# Mutating a helical minibinder against the chaperone FliS

The target is the flagellar secretion chaperone FliS from Gammaproteobacteria: MLDFAQGYQAYQHTSVNVKASGADIHSLVLMLFEGFLDELARVEGHIQAKRFDKKAAGVEKLLKILGGLDASLDQEKGGEVALNMHNLYQHCGHSILRASMKNNIAELEHVREVMTNLQEGWQGLLNKA

The starting binder has 63 residues: MSEEFIDALVDPIGPYLAARKKLIEELAREKSPKKREEIKKKMRELKEKFLKKLIKMVKEELQ

The site is mostly helical. The binder's first helix lies against target residues M31 to R42 and K61 to A71. Its second helix meets target T14 to V18, D24 to M31, and A71 to L73.

All structures and binding effects here come from evaluating computer-built interfaces, and none is measured. Each step mutates the parent sequence, meaning the best binder so far, and is compared with it.

## Step 1: I13E/R44H

I13E/R44H is predicted to diminish binding sharply. In the parent, I13 on the first helix rests against target K64 and G68, while R44 on the second only grazes target N17. The variant cannot be placed reliably, so its contacts are unknown. Burying a carboxylate against a glycine surface is probably costly, but the two mutations are not separated. The parent stays.

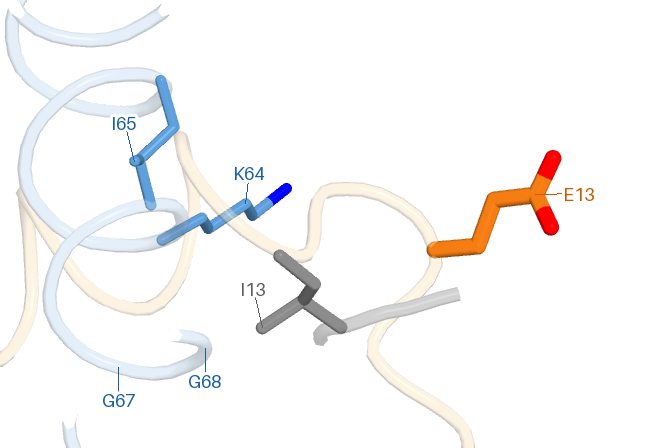
I13E laid onto the parent's pose near target K64, I65, G67 and G68, with the old side chain gray, the new one orange and target residues blue. Throughout, dashed lines are the polar contacts of just the one model drawn; the description keeps to bonds found in a majority of the models.

## Step 2: L51E

With L51E, the binder is less likely to bind, by the model. The leucine, on the second helix, packs against target T14 and V18; the glutamate leaves both and touches target I25. New hydrogen bonds form elsewhere, but this largely nonpolar patch seems a poor home for a charge. L51 is retained.

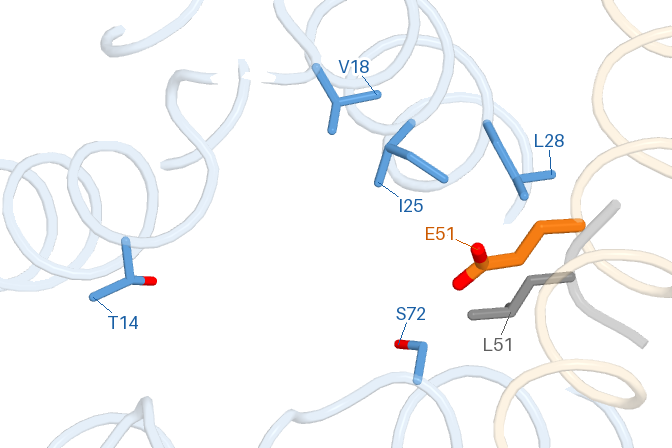
L51E among target T14, V18, I25, L28 and S72.

## Step 3: M1S/I6M

M1S/I6M is predicted to boost binding and becomes the parent sequence. The serine gives up the N-terminal methionine's packing on target M31, E34 and G35 and its backbone hydrogen bond to target D38. M6 covers target G35, as the isoleucine did. Binder L9 and V10 reach target L28 and K61, respectively, while binder E3 disengages. The first helix may settle better, though neither mutation can take sole credit.

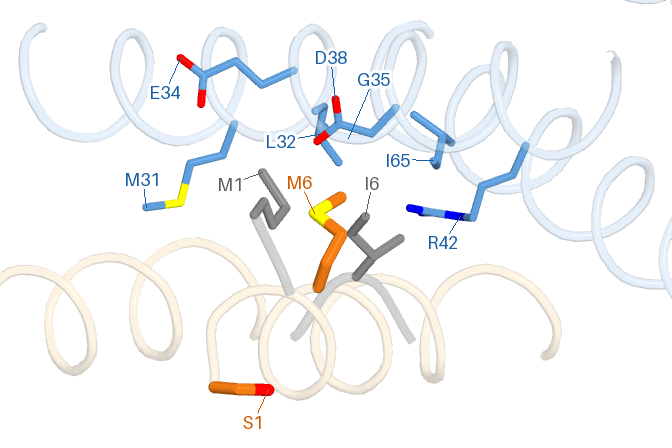
M1S/I6M near target M31, E34, G35, D38 and I65.

## Step 4: S1P/P15D

The model finds S1P/P15D more likely to bind, and both mutations are carried forward. Unlike the serine, P1 packs against target M31 and E34, and binder E3 returns to target R42, although the new L9 and V10 contacts lapse. Position 15 has no lasting target contact before or after. Better terminal packing could explain the gain, as could removing a proline from within a helix.

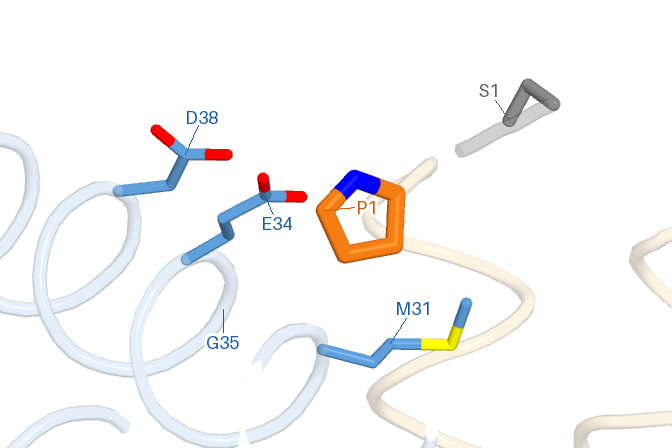
S1P near target M31, E34, G35 and D38, with the old binder laid onto the new pose.

## Step 5: F50N/L62R

Predicted binding drops with F50N/L62R, so the parent stands. On the second helix, F50 leans on target A71, which N50 does not reach, and binder K47 also loses its hold on that alanine. R62 trades the leucine's packing on target M31 for a hydrogen bond to target S27. One polar bond apparently cannot repay the nonpolar contact lost.

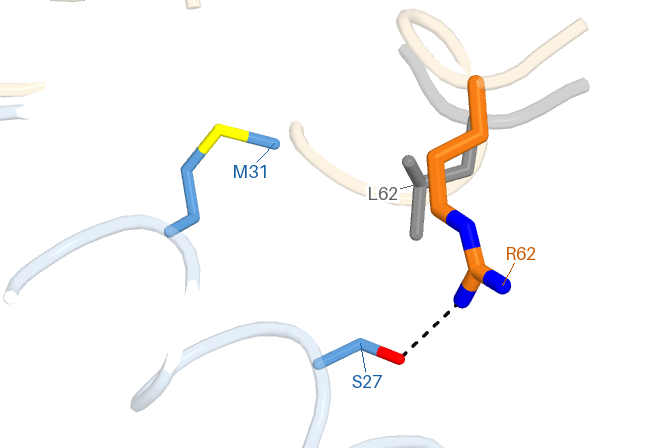
L62R beside target S27 and M31.

## Step 6: L51M/V58A

L51M/V58A is predicted to diminish binding and is set aside. M51 touches target V18 and S72, just as the leucine now does. V58 spans target S27, L28 and M31, whereas the smaller alanine reaches only L28. Binder V10 also slips off target K64 and I65. Underfilling at 58 is a plausible cause, though the flexible methionine may contribute.

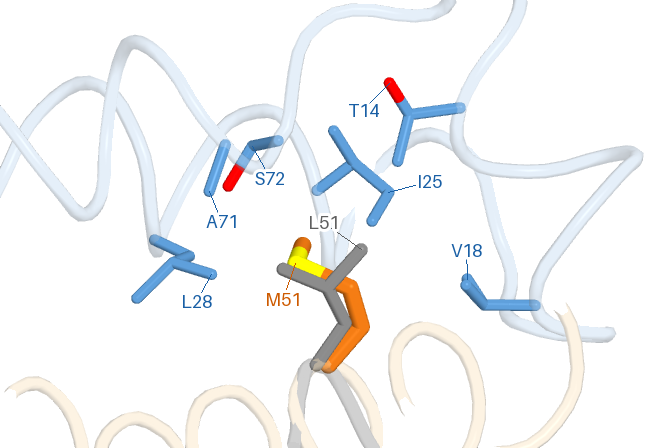
L51M among target T14, V18, I25, A71 and S72.

## Step 7: M6R

M6R leaves the binder far less likely to bind, by the model. M6 packs on target G35 and I65. The arginine keeps G35 but leaves I65, touching target M31 and forming salt bridges with target E34 and D38. Meanwhile, binder D7 loses its bridge to target K61. Exposed charge pairs seem a poor exchange for nonpolar packing here, and M6 remains.

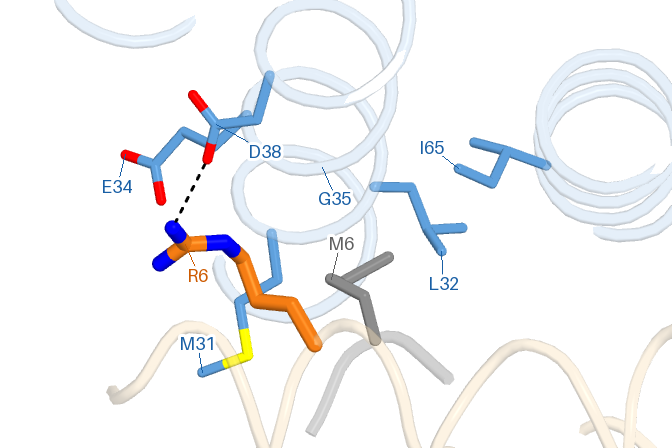
M6R near target M31, E34, G35, D38 and I65.

## Step 8: G14F

G14F is predicted to diminish binding. The glycine, on the first helix, only brushes target K64, while the phenylalanine packs against it. Binder K47 loses contact with target A71, perhaps because the ring shifts the fit, but the contacts offer no clear explanation. The glycine is kept.

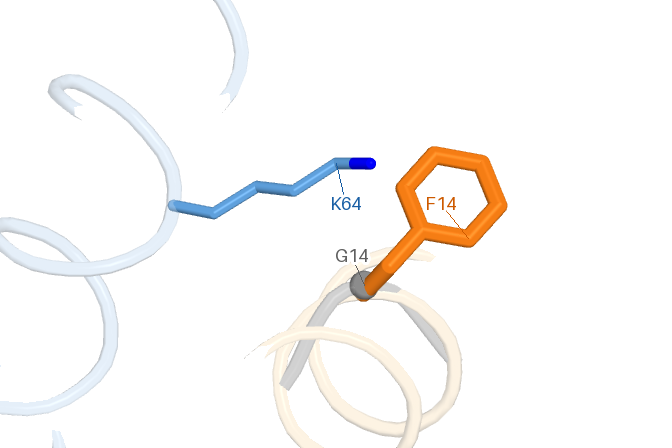
G14F next to target K64.

## Step 9: M6I/G14E

By the model, M6I/G14E is less likely to bind and does not replace the parent. I6 touches target G35 and I65, like the methionine. E14 adds packing and a salt bridge with target K64, while binder V10 loses target I65. Both larger residues at 14 gain contact without a predicted benefit, suggesting little room there, although the reversion at 6 may also matter.

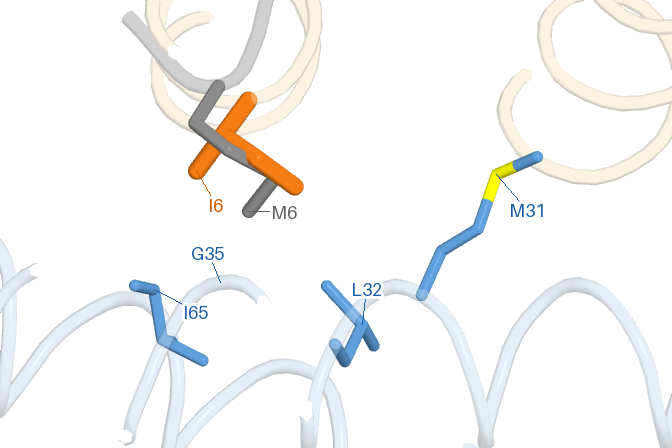
M6I near target M31, L32, G35 and I65.

## Step 10: F5L/Y16L

A large fall in binding is predicted for F5L/Y16L, which replaces two aromatics on the first helix. L5 still meets target M31, but L16 hardly reaches target A71, where the tyrosine packs. Binder V10 and I13 lose target I65 and G68, respectively, despite gains elsewhere. The rings may help seat the whole helix, and both stay.

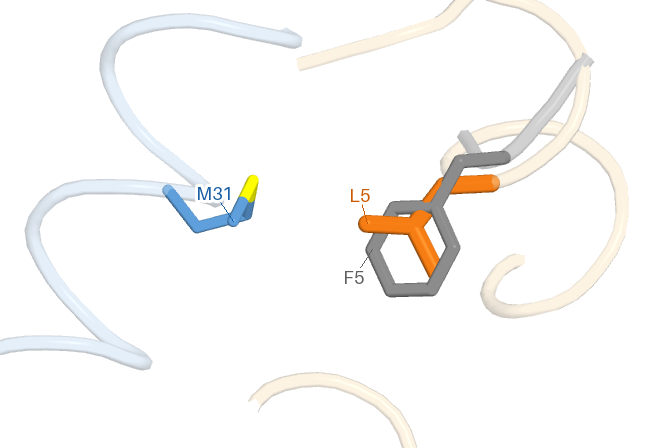
F5L against target M31.

## Step 11: P1M/L51K

P1M/L51K is predicted to diminish binding greatly and is discarded. M1 reproduces the proline's contacts with target M31 and E34. K51 gives up the leucine's packing on target V18 and S72, merely skimming target I25, A71 and S72, and binder K52 also leaves V18. Charge at 51 is the likelier culprit, given the result with L51E.

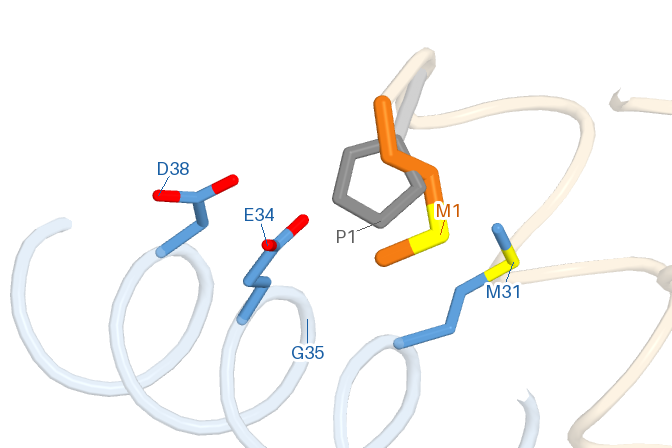
P1M near target M31, E34, G35 and D38.

## Step 12: L51G/V58N

The L51G/V58N variant is much less likely to bind, by the model, so the parent is unchanged. Glycine removes the steady contacts at 51 and may destabilize the helix. N58 hydrogen-bonds to target S27 and keeps target L28, but loses the valine's contact with target M31. Binder I55 also leaves target I25. Together, the mutations appear to hollow out the second helix's hydrophobic face.

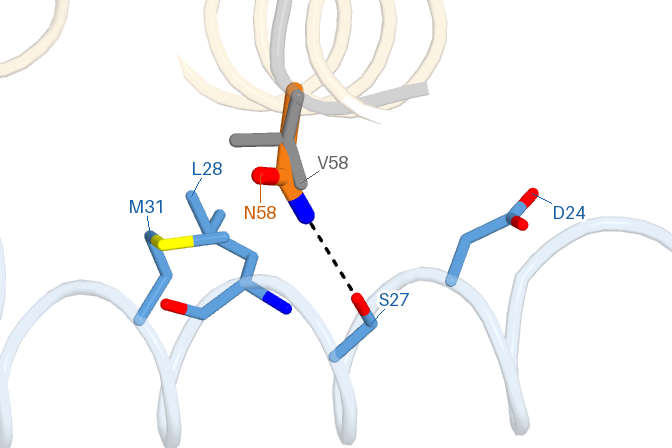
V58N among target D24, S27, L28 and M31.

## Step 13: Y16R

Y16R is predicted to diminish binding. The arginine packs on target A71, as the tyrosine does, but neighboring binder L17 loses target G67. Considering the earlier leucine variant too, a broad, rigid ring may support this part of the interface better than an aliphatic or charged chain. Y16 is retained.

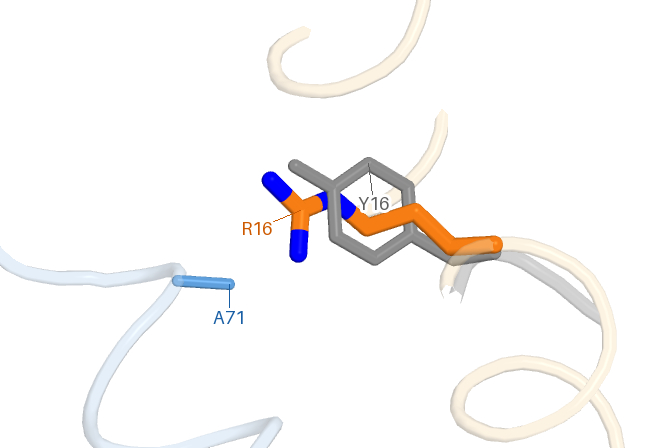
Y16R beside target A71.

## Step 14: K59N

K59N leaves predicted binding about the same. Near the end of the second helix, the lysine packs against target D24 and forms a salt bridge with it; the asparagine offers a hydrogen bond instead. A neutral polar partner seems sufficient here. With no clear gain, K59 stays.

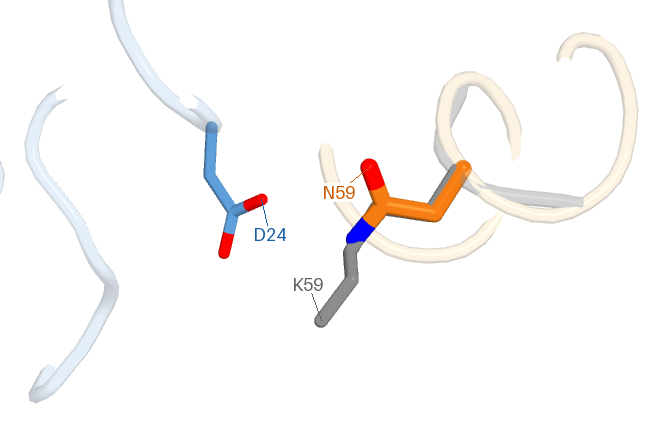
K59N facing target D24.

## Step 15: F50L

F50L is predicted to boost binding and enters the parent sequence. The leucine only grazes target A71, where the phenylalanine packs, but other binder residues gain: L51 reaches A71, I13 meets target G67, and R44 forms a salt bridge with target E76. A smaller hydrophobic residue may let its neighbors settle closer. The earlier asparagine, paired with L62R, brought no such gains.

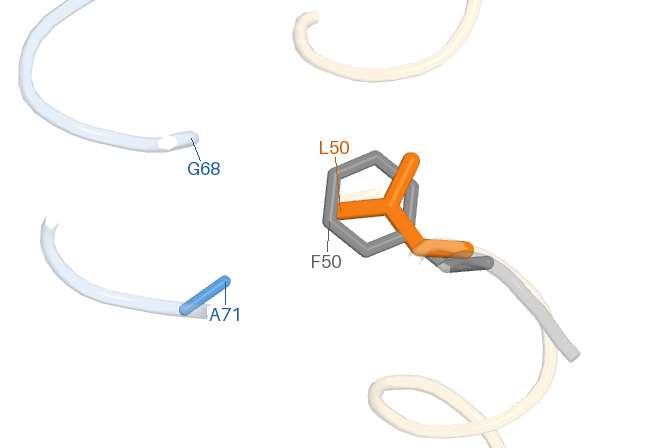
F50L near target G68 and A71.

## Step 16: L9Y/V10I

With L9Y/V10I, binding is far less likely, by the model, and neither mutation is kept. L9 scarcely touches target L32, while Y9 packs on target L28 and M31. I10 adds target K61 to the valine's contacts with K64 and I65. However, binder P1, E3 and I13 lose target M31, the R42 salt bridge and G67, respectively. The added bulk may push the first helix out of position.

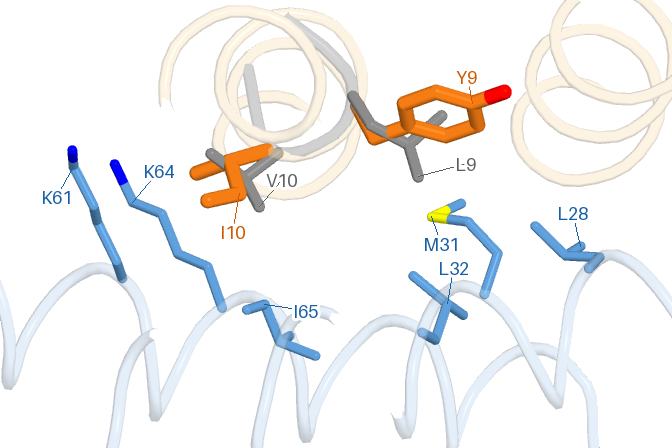
L9Y/V10I among target L28, M31, L32, K61, K64 and I65.

## Step 17: D7N/I55M

D7N/I55M makes little difference to predicted binding, and the parent stands. N7 turns the aspartate's salt bridge with target K61 into a hydrogen bond. M55 keeps the isoleucine's contacts with target D24 and I25 and extends to target A20 and L28. Binder K59 loses target D24 and binder I13 loses target G67, so gains and losses may cancel.

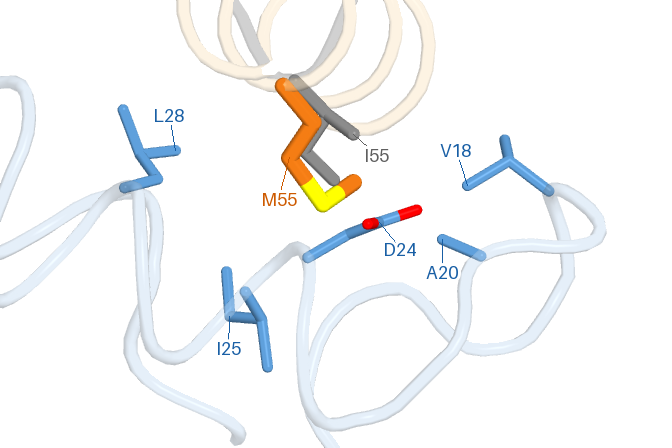
I55M among target V18, A20, D24, I25 and L28.

## Step 18: D7N

On its own, D7N is also predicted to leave binding essentially unchanged. A hydrogen bond to target K61 again replaces the salt bridge, with no other contact changes. The charge at 7 thus seems dispensable, and I55M was probably close to neutral as well. D7 remains.

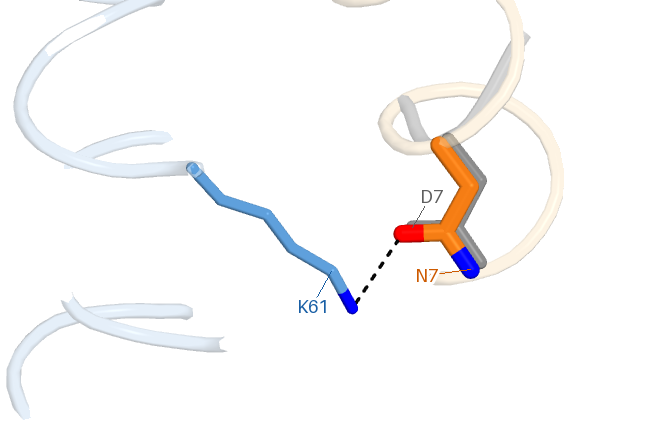
D7N facing target K61.

## The resulting binder

The best design carries M1P/I6M/P15D/F50L: PSEEFMDALVDPIGDYLAARKKLIEELAREKSPKKREEIKKKMRELKEKLLKKLIKMVKEELQ

Its interface is modelled with confidence, and it is predicted to bind far better than the starting design.

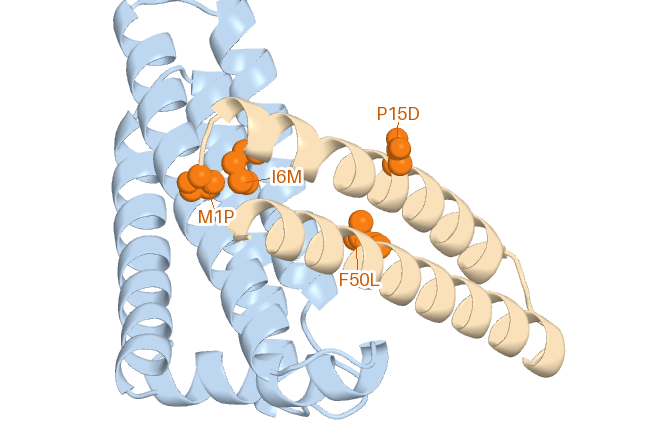
The final complex, with the target pale blue, the binder pale orange and side chains that differ from the start as orange spheres.

## What FliS wants from a binder

The predictions favor closely fitted nonpolar side chains on both binder helices. On the first, M6, V10 and I13 cover target G35, K64, I65, G67 and G68, flanked by the aromatic F5 on target M31 and Y16 on target A71. The preferred combination also has P1, a small G14 and no proline at 15.

On the second helix, L51 against target V18, A71 and S72 looks especially sensitive: every variant replacing it has lower predicted binding. V58 and L62 cover the patch around target M31, position 55 appears to accept isoleucine or methionine, and leucine is favored over phenylalanine at 50. The evidence for positions 1, 5, 10, 13, 15, 58 and 62 comes only from paired mutations, so it is less certain.

The polar contacts tested are more forgiving, with asparagine serving about as well as a charge at 7 or 59, opposite target K61 and D24. The predictions argue against charges at 6, 16 and 51 and probably 13, smaller or polar residues at 58, and extra bulk at 14 or the 9 and 10 pair. Above all, they favor preserving hydrophobic packing over trading it for a new salt bridge or hydrogen bond.